Fitting a minibinder to a CHAP domain

A site made of strands and loops poses a mixed chemical problem. Its nonpolar side chains need covering, while its backbone and polar groups need new hydrogen-bond partners wherever water is pushed aside. The target here, a CHAP domain-containing protein, offered such a site to a helical minibinder of 70 residues. All structures and binding outcomes described below were computed, not measured.

Target sequence: MGMLCLGFVSWGSMPGSNFINTNKYTYGKSKNGTAIVDIARKEIGVRESAHNSGKRISEYLNYVGFKQAAPWCAGFVSWCHKEIGLAEPRSAWSPALFPLSRMARDGLPGMVIGIYFPSLGRIGHVGLIERVQGSLIFSIEGNTNVAGSREGDAVMRKIRHKRAIAKYADWL

Starting binder: NEQIFQVLYSMMAGYAPNAKDKYISKFVKEQLKKLPKGITLASLANPKFADKFGKKHGKKFKEFLKKEEQ

Backbone model:
Amino acid sequence: MGMLCLGFVSWGSMPGSNFINTNKYTYGKSKNGTAIVDIARKEIGVRESAHNSGKRISEYLNYVGFKQAAPWCAGFVSWCHKEIGLAEPRSAWSPALFPLSRMARDGLPGMVIGIYFPSLGRIGHVGLIERVQGSLIFSIEGNTNVAGSREGDAVMRKIRHKRAIAKYADWL
Amino acid sequence: NEQIFQVLYSMMAGYAPNAKDKYISKFVKEQLKKLPKGITLASLANPKFADKFGKKHGKKFKEFLKKEEQ
């Protein structure tokens, strides 16, 4: 059951109907999900030139109001939404990406994931879902690395088990 | 393999969120050396298998942490 696949709709029994158009009820946000994932994919490989710094990283941070080096995972997610024409979310503070009105119980491509850091008592890291496979979330994340560390220096793909995800948000 | 490492890392981090990264990595690397040959991304994606596997190894990880952090 892929969220990227065509859905089933009850009105599909009408002769001559275009099946692609009948997916709008269950799948109606797939265009924005595809668009934001495509934006995030183009950013894969962006790396810091110094701690929490770099030309592209400054663009993420400036968008969310920071002119100095700072943790930038939420800025990256915010920037990706802006690139597809959405004014929100727009925050460098990871917890702000999960207001009650936007929270979801599970993830779909283009949604935001949040990782809870007990040492901070809050969501401390965020990323975008590229795809889901059962209990596995395939994400694109800023300020991360390949080693499984909770800190990092690049935009890259990650694989996370759903048990590690504290929150999901749908801004699309 | 790197993908299995990432999945196991995230599972253990979910079971012991306060664990330091170095201990998560050490435990996962040790477990990778001992994993049954049937463990794949597909098996770890399966919710029932992953739940049983995760509970068992999460319990072992918490025991590992008690020894390493004390």

In the starting model, the binder's first helix lay against the target strand carrying I159, R160 and H161 and reached the target loop around G148. Each mutant was made from, and compared with, the best design up to that point, called the working design. Swapped residues always belong to the binder.

1. The swap A50S added a hydroxyl in helix 4, where alanine had only grazed the target's S135 and H161. The mutant was predicted to bind much more tightly and became the working design. The serine formed hydrogen bonds to both target residues. It probably succeeded by supplying a partner for two nearby polar groups while demanding very little extra room.

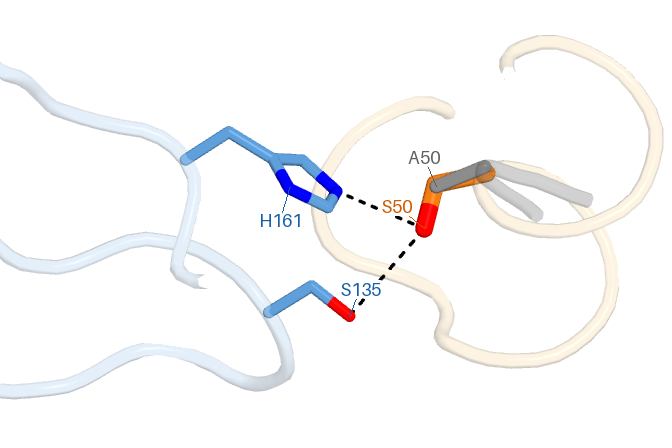
A50S beside target S135 and H161, with the old side chain gray, the new one orange and target residues blue. Each close-up shows one of several predicted models, with close polar atoms joined by dashes; the text counts only contacts that most of the models share.

2. D21E lengthened an acidic side chain in helix 2. The aspartate had formed a salt bridge with target R150 in the starting model, but in the working design it only brushed target S149. The swap was predicted to be harmless, without a clear gain, and was not kept. Glutamate rested against target G148, a contact that apparently added little.

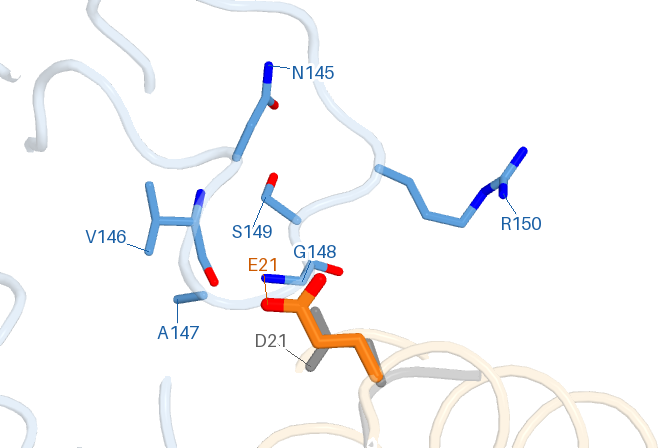
D21E beside the target stretch from N145 to R150.

3. This mutant combined Q3E and F5Y in helix 1 with A16G and N18D in the following loop. Q3 had lain against target I159 and N18 against target P118, while F5 and A16 had no lasting contact. The predicted effect was positive, and all four swaps joined A50S in the working design. Y5 made a hydrogen bond to the backbone of target A147, E3 and D18 kept the old contacts, and G16 remained unengaged. The binder's Y15 also gained contact with target H161. The new tyrosine hydroxyl is a plausible contributor, but no swap was tested alone, so the credit belongs to the group.

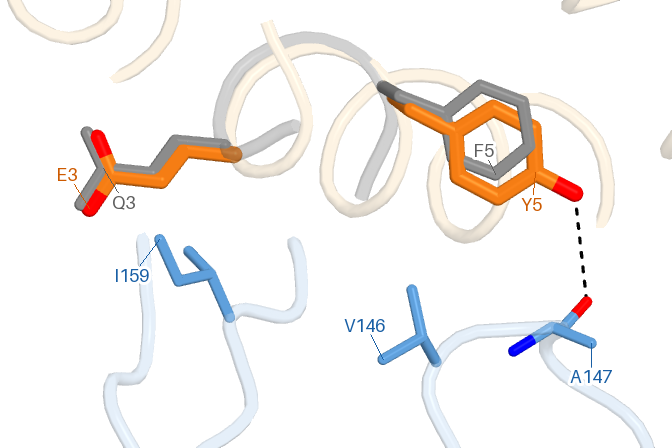
F5Y and Q3E with target V146, A147 and I159.

4. E3W, Y5I and G14D in helix 1 were tried together with D21Y in helix 2. E3 had touched target I159, Y5 had bonded to the target's A147 backbone, G14 had skimmed target R163 and A164, and D21 now leaned on target S149. The mutant was expected to be a far weaker binder and was dropped. It could not be placed reliably on the target. Losing the Y5 hydroxyl or adding aromatic bulk might have been responsible, but the effects cannot be separated.

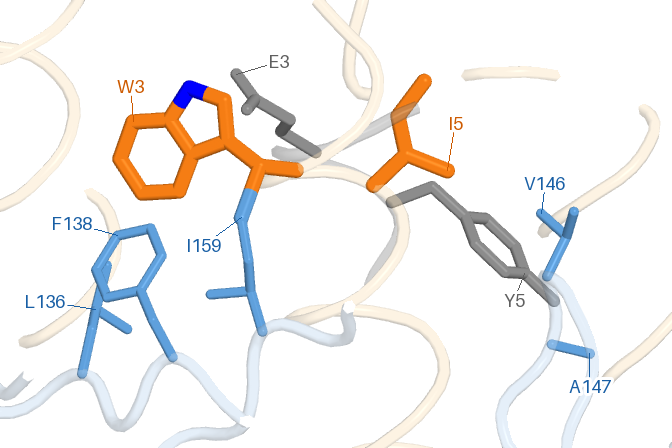
E3W and Y5I with target L136, F138, V146, A147 and I159.

5. D21N replaced the helix 2 aspartate that lay against target S149 with a neutral amide of similar shape. Predicted binding was essentially unchanged, and the working design kept D21. Asparagine made the same contact, which suggests that the negative charge mattered little here.

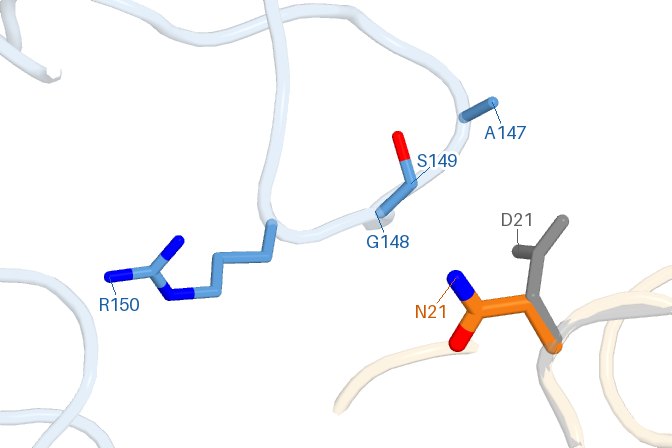
D21N with target A147, G148, S149 and R150.

6. V7F put an aromatic ring in helix 1, where valine had nestled against the target's L136 and I159. The predicted effect was strongly negative, so valine stayed. No dependable bound arrangement emerged. Both side chains are hydrophobic, so size and shape were the likely trouble: a space that suits valine may have no room for a ring.

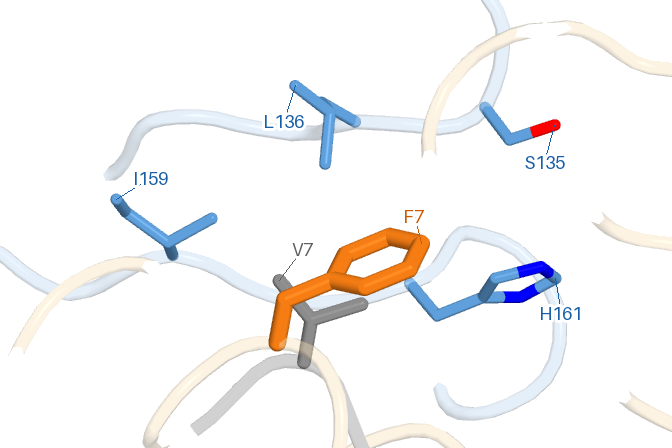
V7F with target S135, L136, I159 and H161.

7. Y9I exchanged a helix 1 tyrosine that had covered target G148 and hydrogen-bonded to its backbone. The mutant was predicted to bind more weakly and was set aside. Isoleucine made only a glancing contact with target A147. Glycine leaves its backbone accessible to a flat ring, and the shorter, branched replacement probably lacked the reach as well as the hydroxyl to engage it.

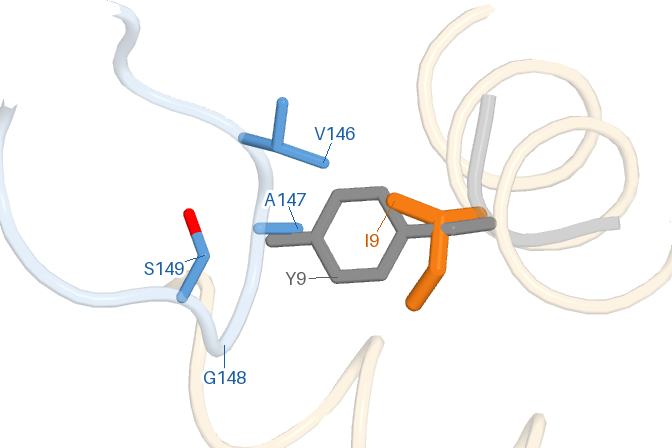
Y9I beside target residues V146 to S149.

8. E2D and E3F in helix 1 were combined with D21L in helix 2 and L44D in helix 3. E2, E3 and D21 had contacted target V146, I159 and S149, respectively, and L44 had lightly touched target S135, L136 and H161. The set was predicted to be very harmful and was discarded. The model gave no trustworthy placement. A charge in place of L44 could have disturbed the binder's own packing, although any of the other swaps may have contributed.

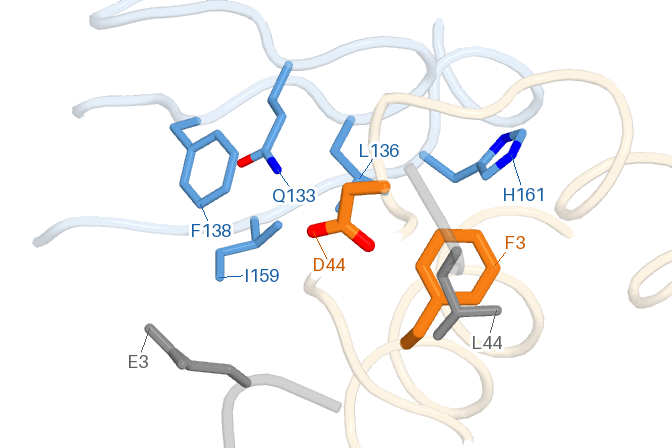
L44D and E3F laid onto the earlier design's pose, with target Q133, L136, F138, I159 and H161.

9. This mutant carried Q6L in helix 1, A45H in helix 3, N46L in the next loop and S50H in helix 4. Q6 had touched target K158 and bonded to the target's I159 backbone. A45 had sat against target Q133 and L136, with a backbone-to-backbone hydrogen bond to target S135. N46 had grazed that serine, and S50 had bonded to it and to target H161. Binding was predicted to be much weaker, and nothing was carried forward. The bound position was uncertain. Two hydrogen-bonding side chains had been replaced and two small positions enlarged, so lost bonds and crowding are both plausible causes.

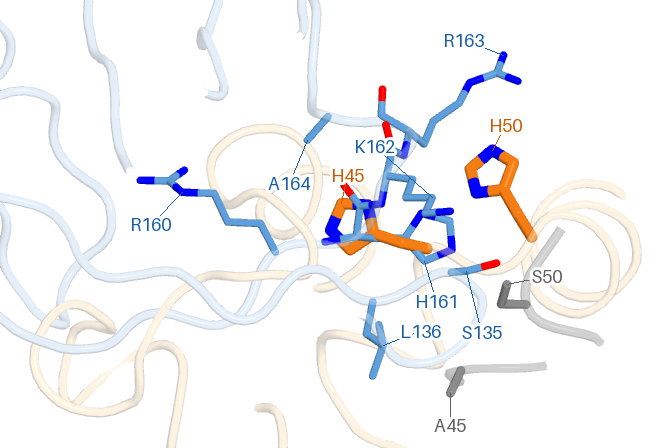
A45H and S50H laid onto the earlier design's pose, with target S135, L136 and R160 to A164.

10. Y9L placed leucine at the helix 1 position where tyrosine had rested on target G148 and bonded to its backbone. The predicted effect was negative, and Y9 remained. Leucine scarcely reached target A147 and G148, and the binder's E2, Q6 and Y15 lost their contacts with target V146, K158 and H161, respectively. Together with Y9I, this suggests that hydrophobicity alone could not replace the ring and its hydroxyl.

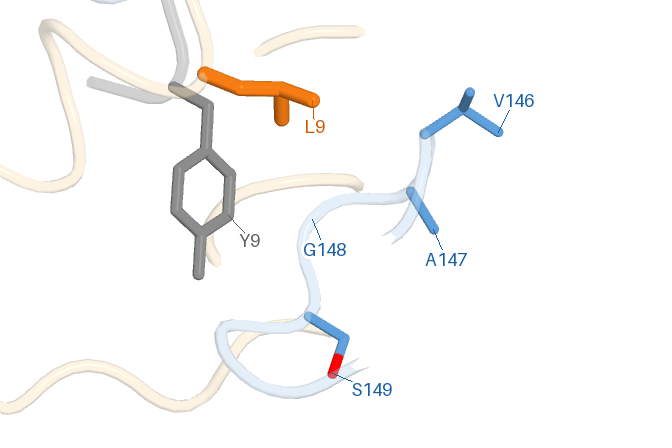
Y9L beside target residues V146 to S149.

11. S10A and Y15T in helix 1 came with L41E in helix 3 and D51I in helix 4. S10 had touched target R160 and bonded to the target's H161 backbone. Y15 had lain against target H161 and R163, L41 had met target I159, and D51 had brushed target R163. The mutant was expected to be a much weaker binder and was not adopted. Its contacts could not be modelled with confidence. Giving up a hydrogen bond, an aromatic surface and a nonpolar contact at once may have been too costly.

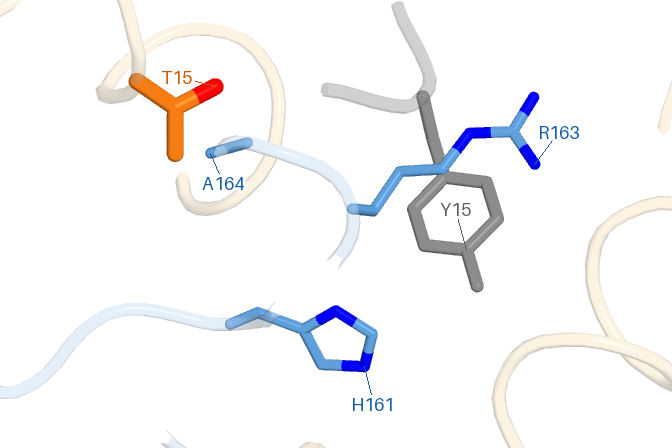
Y15T laid onto the earlier design's pose, with target H161, R163 and A164.

12. L44Q introduced a polar amide in helix 3, where leucine had only skimmed target S135, L136 and H161. The swap was predicted to be very harmful, and leucine was retained. Glutamine kept the same faint contacts, while the binder's E2 lost target V146 and Y15 lost target H161. The local contacts do not explain so large an effect. Leucine may instead have helped hold the binder's helices in position.

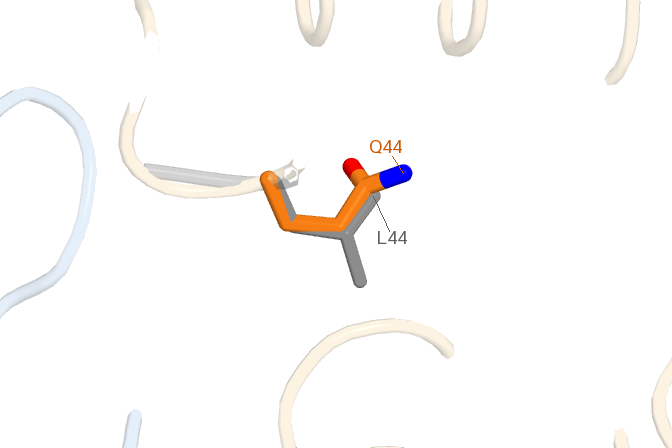
L44Q, with no target residue near enough to be drawn.

13. Y15V shortened the helix 1 side chain that had leaned on target H161 and R163. The mutant was predicted to bind far more weakly and was rejected. Valine made only marginal contact with R163. Other contacts shifted: the binder's V7 and S50 pressed against target H161, L41 traded target I159 for L136, and Q6 left target K158. A broad aromatic ring suits the flat groups of histidine and arginine, and valine was probably too small to span them.

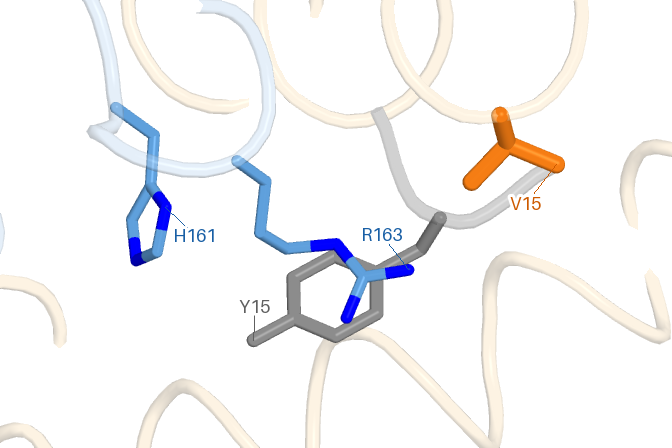
Y15V with target H161 and R163.

14. E2Q removed a charge near the start of helix 1, where glutamate had rested on target V146. The predicted effect was neutral, and E2 stayed. Glutamine preserved the contact, which presumably depended more on the shared shape than on charge.

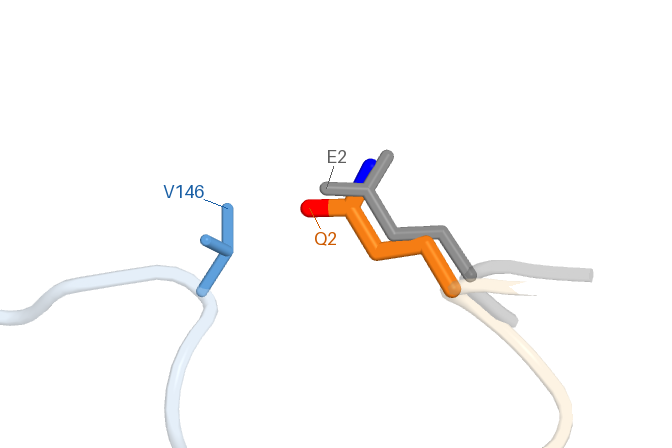
E2Q with target V146.

15. E2Y put a ring in place of the same glutamate beside target V146. This mutant was expected to be a weaker binder and was not kept. Tyrosine still touched V146. The binder's Q6 and P17 gained packing against target I159 and P118, while Y15 lost target H161 and D21 lost target S149. The extra bulk may have nudged the binder into a less favorable position.

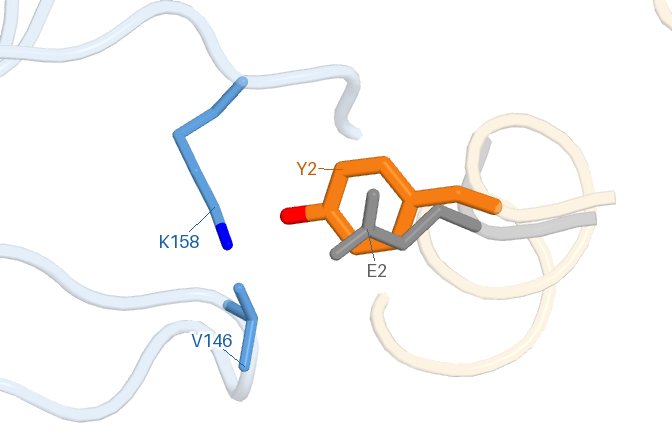
E2Y with target V146 and K158.

16. A42L enlarged a helix 3 alanine that had just reached target Q133. The swap was predicted to be harmful, so alanine stayed. Leucine touched Q133 no more firmly. The binder's P17 gained target P118, but Q6 lost target K158 and Y15 lost target H161, hinting that the larger side chain altered the fit elsewhere.

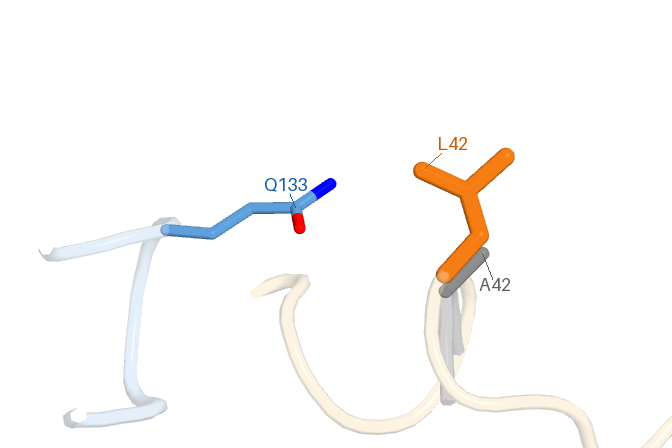
A42L with target Q133.

17. A42R gave the same position, at the fringe of target Q133, a long, positively charged side chain. The mutant was predicted to bind more weakly and was passed over. Arginine also only grazed Q133, and again the binder's P17 gained target P118 while Y15 lost target H161. Since nonpolar and charged replacements both lost ground, size is the likelier cause, though the local contact does not show how.

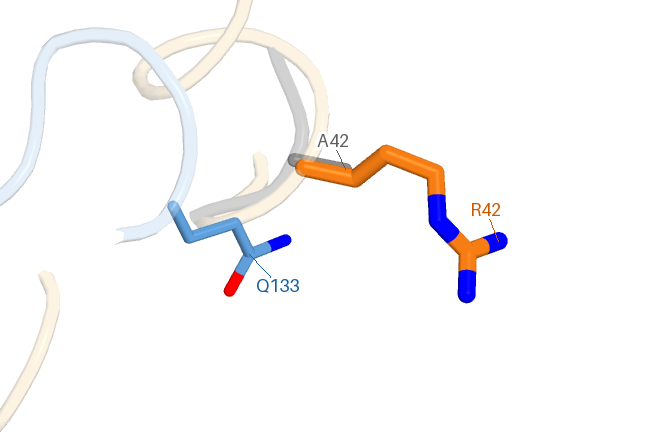
A42R with target Q133.

The best design overall was mutant 3, carrying Q3E, F5Y, A16G, N18D and A50S. It was predicted to bind much more tightly than the starting binder, and its interface was modelled with confidence.

Final binder: NEEIYQVLYSMMAGYGPDAKDKYISKFVKEQLKKLPKGITLASLANPKFSDKFGKKHGKKFKEFLKKEEQ

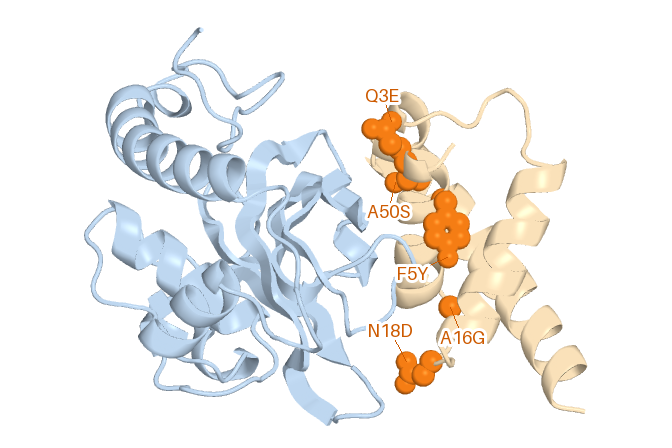
The final complex, with the target pale blue, the binder pale orange and side chains that differ from the start as orange spheres.

Against this target, the predictions favor a binder that surrounds a compact nonpolar contact with hydrogen bonds. Valine at binder position 7 fits target L136 and I159, supported by the binder's L41 and A45. The binder's Y5, Q6, Y9 and S10 bond to the target backbone at A147, I159, G148 and H161, respectively, although only Y9 was tested alone. Tyrosine at position 15 covers target H161 and R163. Serine at position 50, bridging target S135 and H161, gave the clearest predicted gain.

The predictions also favor keeping alanine at binder position 42 and leucine at 44, despite their slight contact with the target, and they tolerate either an acid or its amide at 2 and 21. They argue against a large ring at 2 or 7, aliphatic replacements for the tyrosines at 9 and 15, added bulk at 42 and a polar side chain at 44.